# Editing a minibinder against a class IV adenylate cyclase

A phenylalanine on a β-strand stood out in this site on the class IV adenylate cyclase from Spirochaetota bacterium, an aromatic ring amid aliphatic side chains and glutamates. Facing it was an 85-residue minibinder. All structures and outcomes here were predicted by computation, and none was tested experimentally.

Target sequence: MLEVEIKSRCSDLDGVKKTIVESGGTFISTEVEEDWYFNHPGRDFGKTDEALRIRKVNDMVFCTYKGPKLGGKTKTRFEKEVQIHDAVAMQEILQKLGFILYGTVQKKRDVYLLNEVTICCDDVKGLGTFVELEMISNNKEEAEKRLFALAEKLGLSDFITTSYLEMVKGE

Starting binder: MTVRELLERLGFTDPTNLEADLSSFALRFRYRLGPLLPDSDSAAENKALFRSVIAAIRRAGLDNETNLPPAVAEFAREYDERRRQ

A model of the two together, with the target as the first chain:
């Protein structure tokens, strides 16, 4: 199974949310996220396709590692996530091990589910508003068609491939 | 099973506050229970599964039956039993 996703800038999140609900979508959650991304001077995660993140979300804290995409025809990654209780202490541990705080991303995310598609309406501090559509599928081309068709119904047209971290860093 | 029964098995004993708790419930449900489910090792797939459960809960109402995957319903029963022991 593959995770397939698209992202668009969107100036009218309320309009998108209204259309989602009118189309039979269901509100899932509001997630207030502050993500601290770490890199390592000797293991540039941008080149190795890895990520290390401390995420503060609502009143919880998580540490997440995402490995590079595994070979073959899938987009599967090794991913481990553990709840922790002290983000600052974990940051200090990582810094003593040679990791550096590379960037932070803060957002308010309203999550909806419409059929098999997760729709995230994001208000990202300092970057503006965005909509991400994603689904799990075993057929990438079919999933892409479904995601872009739904995006058109939502009035989305300004698609981008850059991550929020890349935008924060000016990349 | 009803949504009320599911929530009680998952440790939510005051369903009248469900709306105030549901975003926090979705996160706690995903992170507490996801690693214990036998059918998924992927954080992305666990997230999609638990979002579908939350959607079912929000659509069904407390006293209505929910159309959860049988594996999730069975896990909720086993989790509740283990927690009580």
């Amino acid at each position: 199974m593959l995770e397939v996703e698209i992202k668009s800038r969107c100036s009218d999140l309320d309009g998108v949310k209204k259309t989602i609900v009118e189309s039979g979508g269901t509100f899932i959650s509001t997630e207030v996220e502050e993500d601290w991304y770490f890199n390592h001077p000797g293991r540039d995660f941008g080149k190795t396709d890895e990520a290390l993140r401390i995420r503060k979300v609502n009143d919880m804290v998580f540490c997440t590692y995402k490995g590079p995409k595994l070979g073959g025809k899938t987009k599967t990654r090794f991913e481990k996530e553990v709840q922790i209780h002290d983000a600052v202490a974990m940051q200090e541990i990582l810094q003593k091990l040679g990791f550096i705080l590379y960037g932070t991303v803060q957002k308010k995310r309203d999550v909806y589910l419409l059929n098999e598609v997760t729709i995230c309406c994001d208000d990202v501090k300092g970057l503006g508003t965005f909509v991400e559509l994603e689904m799990i599928s075993n057929n990438k081309e079919e999933a892409e068609k479904r995601l872009f068709a739904l995006a058109e119904k939502l009035g989305l047209s300004d698609f981008i491939t850059t991550s929020y971290l890349e935008m924060v860093k000016g990349e | 099973m009803t949504v009320r029964e599911l929530l009680e098995r998952l440790g939510f004993t005051d369903p009248t506050n469900l709306e105030a708790d549901l975003s926090s419930f979705a996160l706690r449900f995903r992170y507490r229970l996801g690693p214990l489910l036998p059918d998924s090792d992927s954080a992305a797939e666990n997230k999609a599964l638990f979002r579908s459960v939350i959607a079912a809960i929000r659509r069904a109402g407390l006293d209505n039956e929910t159309n959860l995957p049988p594996a999730v319903a069975e896990f909720a029963r086993e989790y509740d039993e283990r927690r009580r022991q």

The binder initially docked through helices 3 and 4. On helix 3, its Leu27 and Tyr31 covered the target patch around Val57, Met60 and Phe62. On helix 4, its Arg51 paired with target Glu134, while its Arg58 and Arg59 met the target stretch from Thr26 to Ile28. Each variant was made from the best design so far, the incumbent.

Variant 1. The predicted outcome of p.Leu27Val/p.Glu45Ala/p.Arg51Asn for engagement of the target was a loss. Binder Leu27 had rested against target Glu31, Val57, Asn58 and Met60, binder Glu45 against target Ile136, and binder Arg51 had formed the salt bridge to target Glu134. Every replacement was shorter, so the combination may have removed too much contact at once, but no reliable pose emerged to confirm this.

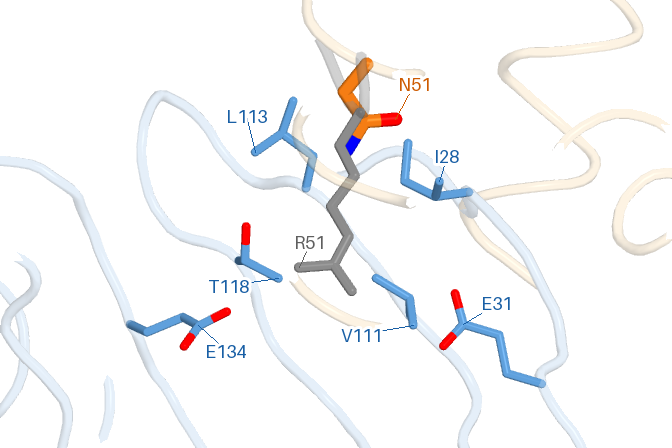
The p.Arg51Asn edit overlaid on the earlier pose, with the old side chain gray, the new one orange, and target residues including Thr118 and Glu134 blue. Throughout, dashed lines are the polar contacts of just the one model drawn; the text counts only contacts that most of the models share.

Variant 2. When introduced into this binder, p.Glu45Ala/p.Arg58Glu impaired predicted binding. On helix 4, Glu45 had touched target Ile136, and binder Arg58 had hydrogen-bonded to the backbone of target Phe27 and Ile28. Glutamate cannot donate such bonds, which was one plausible cost. The variant could not be placed with confidence, however, and either edit might have been responsible.

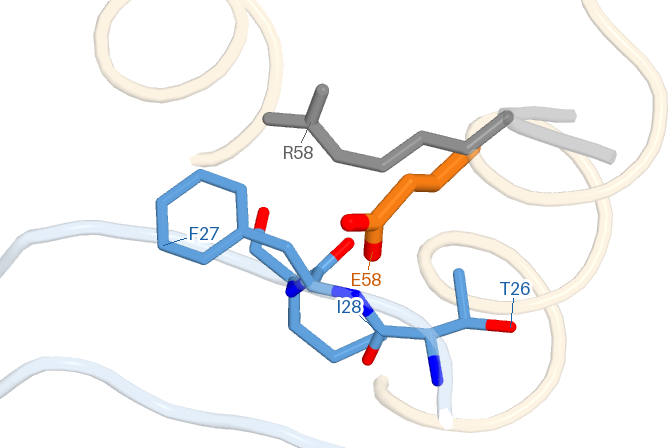
The p.Arg58Glu edit overlaid on the earlier pose, beside target Thr26, Phe27 and Ile28.

Variant 3. Per the model, binding after p.Leu22Glu/p.Ser24Tyr/p.Arg58Leu moved downward relative to the incumbent. On helix 3, Leu22 had made no lasting contact and Ser24 had only grazed target Asp59. Leucine at binder position 58 could not reproduce arginine's hydrogen bonds to the target backbone, but without a dependable pose, the new charge and bulk on helix 3 were equally suspect.

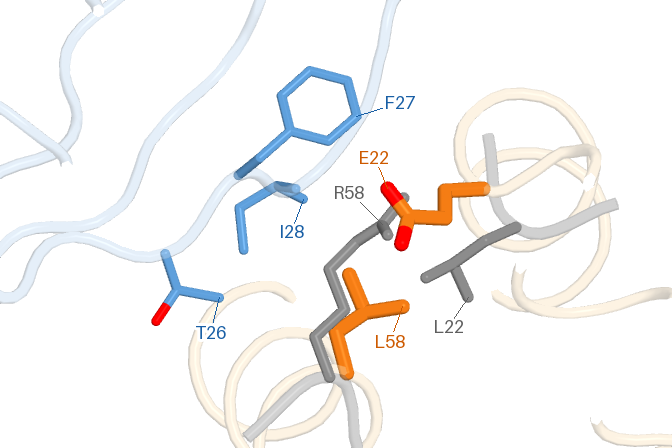
The p.Arg58Leu/p.Leu22Glu edits with target Thr26, Phe27 and Ile28.

Variant 4. Due to p.Arg28Trp/p.Ile54Tyr, the modelled interaction was undermined. Binder Arg28, on helix 3, had lain against target Met60, and binder Ile54, on helix 4, against target Ile28. Both partners were hydrophobic, but large, rigid rings may have fitted poorly where aliphatic chains had served. No convincing complex was available to check that inference.

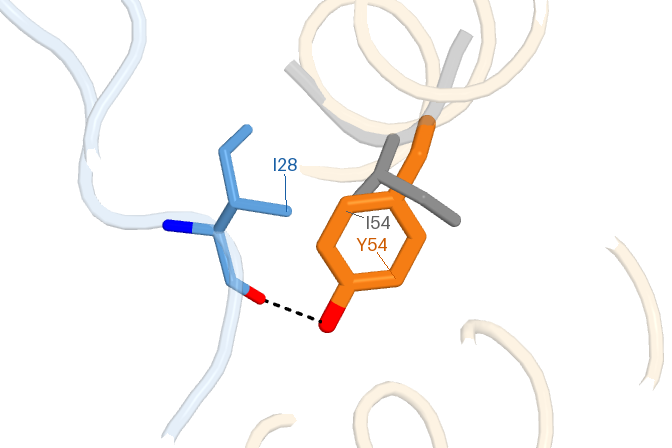
The p.Ile54Tyr edit beside target Ile28.

Variant 5. The pair p.Arg28Tyr/p.Ala55Val amounted to a predicted downgrade. A ring again replaced the flexible arginine beside target Met60, while on helix 4 the small alanine against target Thr26 became a β-branched residue, generally less comfortable in a helix. Either could have contributed, and the docking was left uncertain.

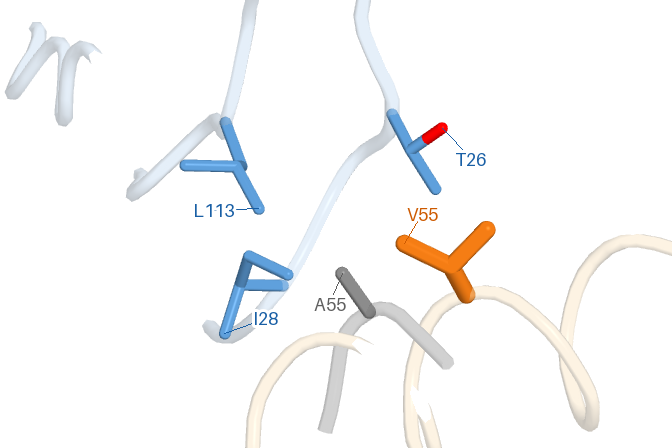
The p.Ala55Val edit with target Thr26, Ile28 and Leu113.

Variant 6. Relative to the incumbent, p.Ala43Val/p.Ser52Asp/p.Arg58Glu/p.Arg59Glu made a poorer predicted binder. Along helix 4, Ala43 had contacted target Glu79, Ser52 had brushed target Leu113, and the arginines had hydrogen-bonded to the target's Thr26 to Ile28 stretch. The variant found no trustworthy pose. Making this helix much more negative probably suited the acidic site badly, besides removing hydrogen-bond donors.

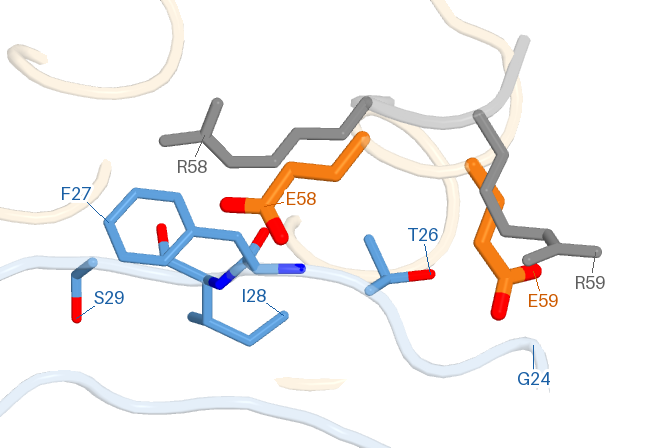
The p.Arg58Glu/p.Arg59Glu edits overlaid on the earlier pose, near target Thr26, Phe27 and Ile28.

Variant 7. The computed outcome of p.Leu37Ala/p.Asn64Val was essentially no change. Neither loop position held a steady contact before or after. The binder shifted, its Ser23 losing packing against target Ser29 and its Arg51 against target Ile28 and Val111, apparently at little net cost. The starting design remained the incumbent.

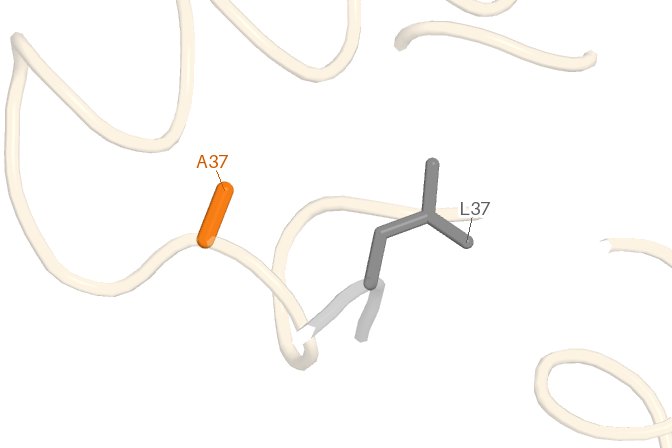
The p.Leu37Ala edit, with the old binder overlaid on the new pose and no target residue near enough to draw.

Variant 8. Introducing p.Ser23Lys/p.Arg51Tyr weakened predicted binding. Binder Ser23 had sat against target Ser29 and hydrogen-bonded to the backbone of target Thr30, a close approach that a long lysine might not allow. Tyrosine at binder position 51 could not keep the salt bridge to target Glu134 and added a bulky ring. With the pose unresolved, these effects could not be separated.

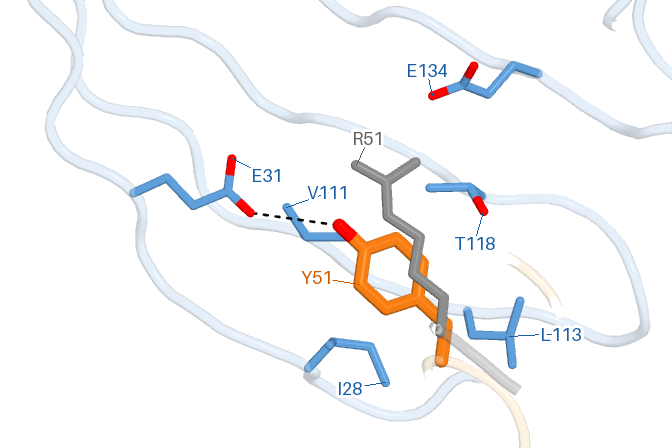
The p.Arg51Tyr edit among target Ile28, Val111, Thr118 and Glu134.

Variant 9. After p.Glu45Ile/p.Ala55His, modelled binding fell below the incumbent's. These helix 4 positions had touched target Ile136 and Thr26, respectively. Isoleucine would seem a natural partner for isoleucine, yet no reliable complex resulted. Histidine may have crowded the space alanine had occupied, or the glutamate may have mattered beyond its packing.

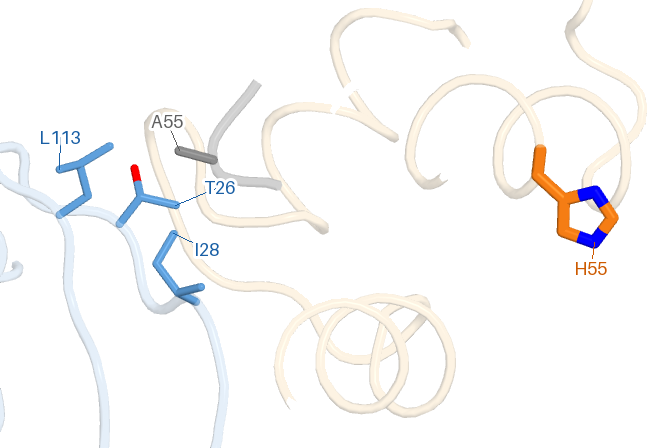
The p.Ala55His edit overlaid on the earlier pose, with target Thr26, Ile28 and Leu113.

Variant 10. With p.Leu22Phe/p.Pro35Met/p.Ala43Lys, the predicted interaction was reinforced. Where binder Ala43 had merely touched target Glu79, lysine formed a salt bridge. Binder Phe22 and Met35 made no steady contact, although replacing proline may have helped helix 3. Elsewhere, binder Arg28 gained a salt bridge to target Asp59, and binder Tyr31 lost its hydrogen bond to target Glu81. Better charge pairing was a plausible explanation, though no edit was isolated. All three were carried forward.

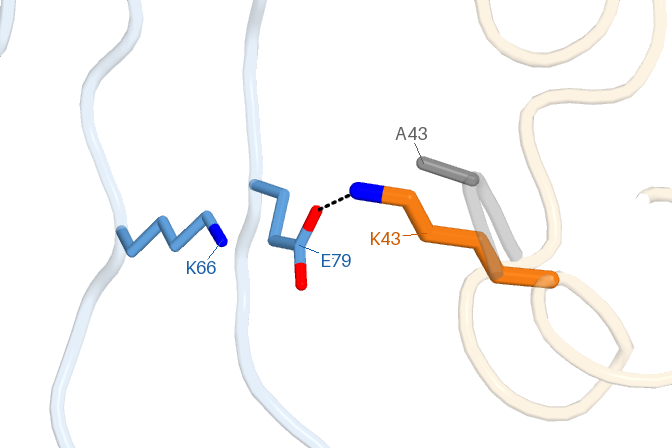
The p.Ala43Lys edit with target Lys66 and Glu79.

Variant 11. The pair p.Glu19Leu/p.Pro38Asp was an upgrade to computed binding. Neither position 19, in helix 2, nor position 38, in a loop, steadily contacted the target before or after. Binder Tyr31 picked up packing against target Met60, while binder Arg58 lost its hydrogen bond to the backbone of target Ile28. These contacts did not explain the gain, but the variant became the incumbent.

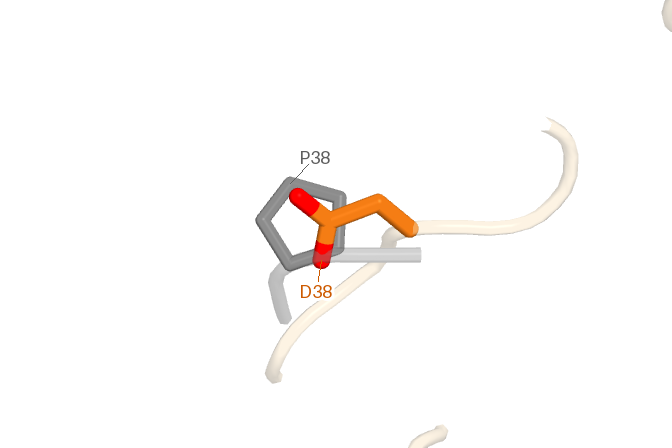
The p.Pro38Asp edit, with no target residue near enough to draw.

Variant 12. Against the incumbent, p.Phe22Tyr/p.Leu27Phe/p.Arg28Glu/p.Lys47Arg made a far poorer predicted binder. The pose shifted: binder Tyr22 met target Ser29, and binder Phe27 lay against target Gln83, away from leucine's former patch. Binder Glu28 lost the salt bridge to target Asp59, and Arg47, though still positive, failed to keep lysine's bridges to target Glu3 and Glu134. Binder Ser23 also let go of target Ser29 and Thr30. New contacts, including a bridge from binder Arg30 to target Glu81, evidently did not compensate.

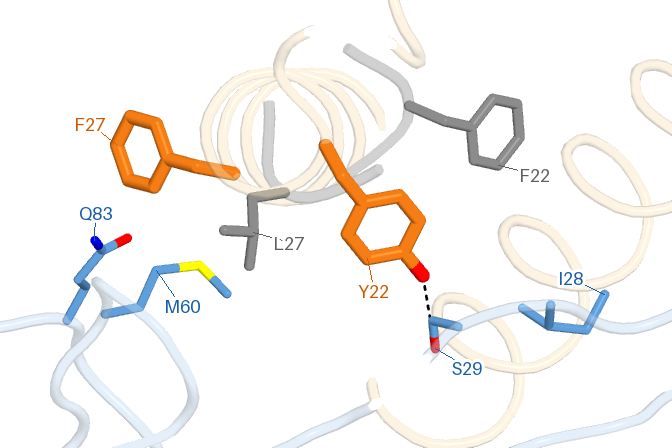
The p.Leu27Phe/p.Phe22Tyr edits, with the old binder overlaid on the new pose, near target Ile28, Ser29, Met60 and Gln83.

Variant 13. For p.Arg51Asn/p.Ser52Gln, the predicted outcome was a loss. Binder Asn51 kept a hydrogen bond to target Thr118 and touched target Leu113, but gave up the bridge to target Glu134, while binder Gln52 found no lasting partner. Packing against target Met60, Ile136 and Thr26 was lost elsewhere, and binder Lys43 came close to the like-charged target Lys66. The cost may therefore have been spread across the interface.

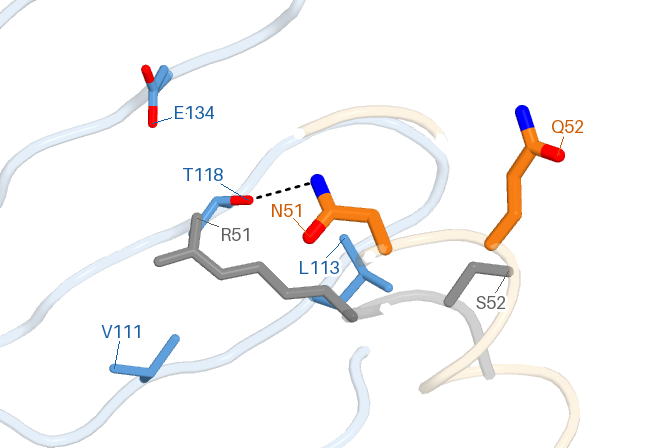
The p.Arg51Asn/p.Ser52Gln edits with target Val111, Leu113, Thr118 and Glu134.

Variant 14. When introduced, p.Tyr31Gln/p.Glu45Gly severely impaired modelled binding. Binder Tyr31 had covered target Met60 and Phe62, and binder Glu45 had lain against target Met1 and Ile136. No credible pose remained. Taking the ring off a hydrophobic patch was a likely cause, although glycine also removed a contacting side chain and may have loosened helix 4.

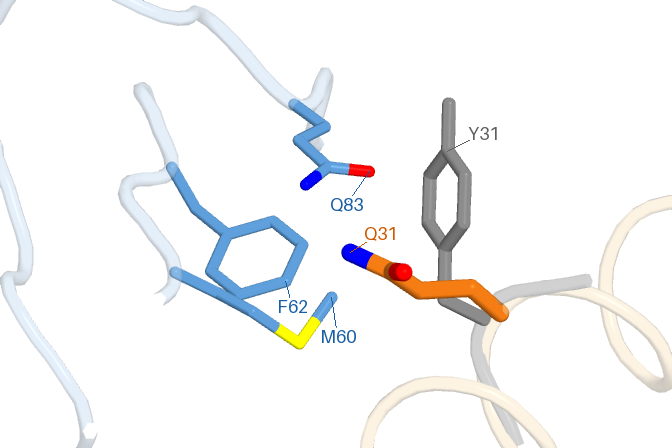
The p.Tyr31Gln edit overlaid on the earlier pose, with target Met60, Phe62 and Gln83.

Variant 15. Per the model, binding after p.Leu37Ala/p.Arg51Asn moved upward. Binder Ala37 grazed target Glu79 and Lys80, and binder Asn51 traded arginine's contacts with target Thr118 and Glu134 for packing against target Leu113. In the shifted pose, binder Phe22 reached target Ile28, binder Arg30 paired with target Glu31, and binder Tyr31 hydrogen-bonded to target Arg55, while some other packing was lost. Each edit had appeared earlier without a gain, suggesting that the benefit depended on their combination or background. Both were kept.

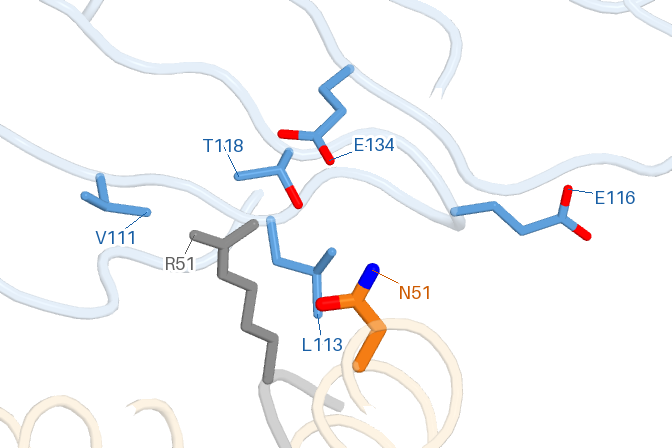
The p.Arg51Asn edit with target Leu113, Thr118 and Glu134.

Variant 16. Due to p.Arg28Ile/p.Arg30Lys/p.Asp38Trp/p.Lys47Glu, the predicted interaction was badly undermined. Every replaced residue had made a salt bridge: Arg28 to target Asp59, Arg30 to target Glu31, Asp38 to target Lys80, and Lys47 to target Glu3 and Glu134. Binder Asp38 had also bonded backbone to backbone with target Glu79. The variant could not be docked reliably. Reversing the charge at binder position 47 looked especially unfavorable, but was not tested alone.

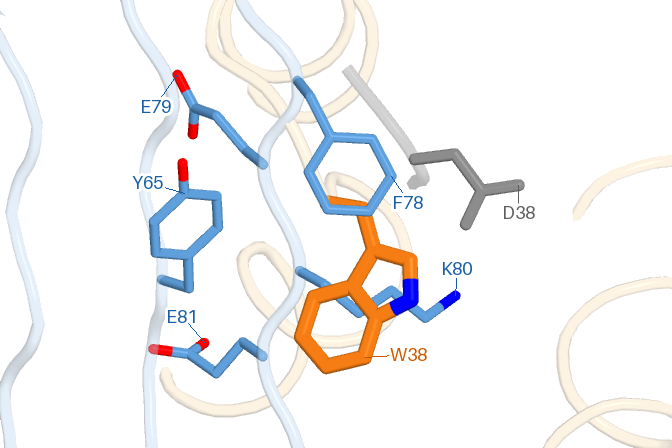
The p.Asp38Trp edit overlaid on the earlier pose, near target Phe78, Glu79 and Lys80.

Variant 17. Relative to the incumbent, p.Leu27Val/p.Asp41Glu/p.Arg58Ile/p.Asn64Pro made a better predicted binder. Of their former partners, binder Val27 retained only target Glu31, and binder Ile58 only target Thr26. Binder Glu41 lost aspartate's hydrogen bonds to target Thr74 and Thr76, and the loop residue Pro64 made no steady contact. Although binder Tyr31 gained packing against target Arg55, the contacts did not account for the improvement. All four edits were retained, so neither Leu27 nor Arg58 was indispensable to this binder.

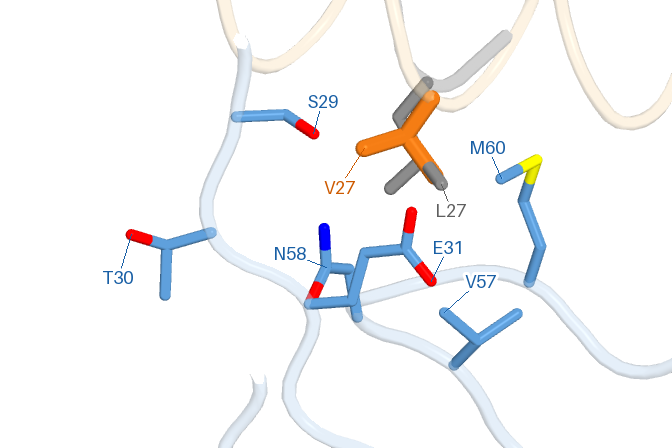
The p.Leu27Val edit with target Glu31, Val57, Asn58 and Met60.

Variant 18. The pair p.Asn46Gly/p.Ala55Arg was a predicted upgrade. On helix 4, Ala55 had only brushed target Leu113, whereas arginine reached the backbone of target Asn115 and hydrogen-bonded to it. Binder position 46 made no steady contact either way, but nearby Ala44 and Ala48 settled against target Met1. The long donor side chain, a small adjustment of the helix, or both may have helped. Both edits were kept.

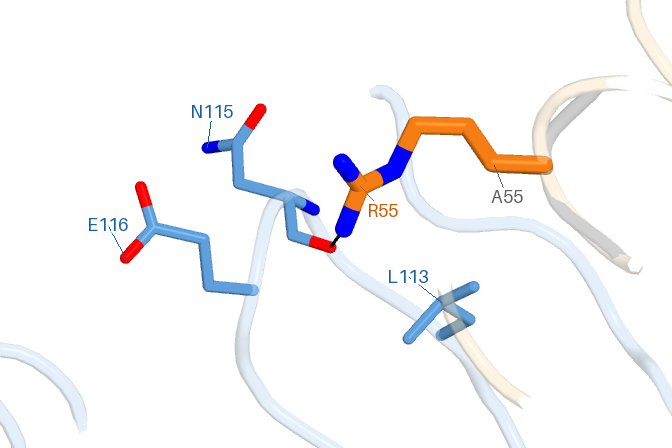
The p.Ala55Arg edit with target Leu113, Asn115 and Glu116.

Variant 18 was the best design overall, predicted to bind far better than the start, with a confidently modelled interface.

Final binder: MTVRELLERLGFTDPTNLLADFSSFAVRFRYRLGMLADDSESKAEGKALFNSVIRAIIRAGLDPETNLPPAVAEFAREYDERRRQ

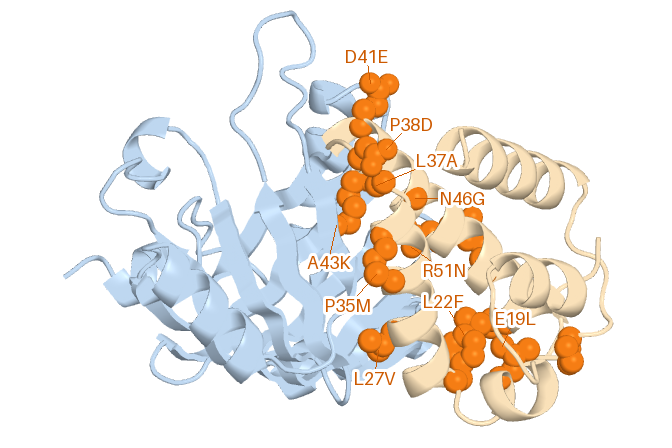
The final complex, with the target pale blue, the binder pale orange, and side chains that differ from the start as orange spheres.

On helix 3, the predictions favored aromatic and hydrophobic side chains over the target's strands: Tyr31 against target Arg55, Val57, Phe62 and Glu81, Met35 beside it on target Phe62, and Phe22 on target Ile28. Between them, the binder had a small Ser23 bonded to the backbone of target Thr30, with an aliphatic Val27 and a positive Arg30 at target Glu31. Further along, binder Asp38 and Ser40 paired their backbones with target Glu79 and Arg77, the aspartate also matching the charge of target Lys80.

On helix 4, the favored design placed Lys47 between target Glu3 and Glu134, small alanines at 44 and 48 against target Met1 and Ile136, and the hydrogen-bonding Asn51 and Arg55 at target Thr118 and Asn115. The predictions disfavored combinations that put acids at binder positions 28, 47, 58 or 59, put rings at 27, 28, 51, 54 or 55, or replaced binder Ser23, Arg28, Tyr31 or Glu45. Those cautions all came from grouped edits, and context mattered: p.Leu27Val and p.Arg51Asn each belonged to a predicted loss before joining a predicted gain.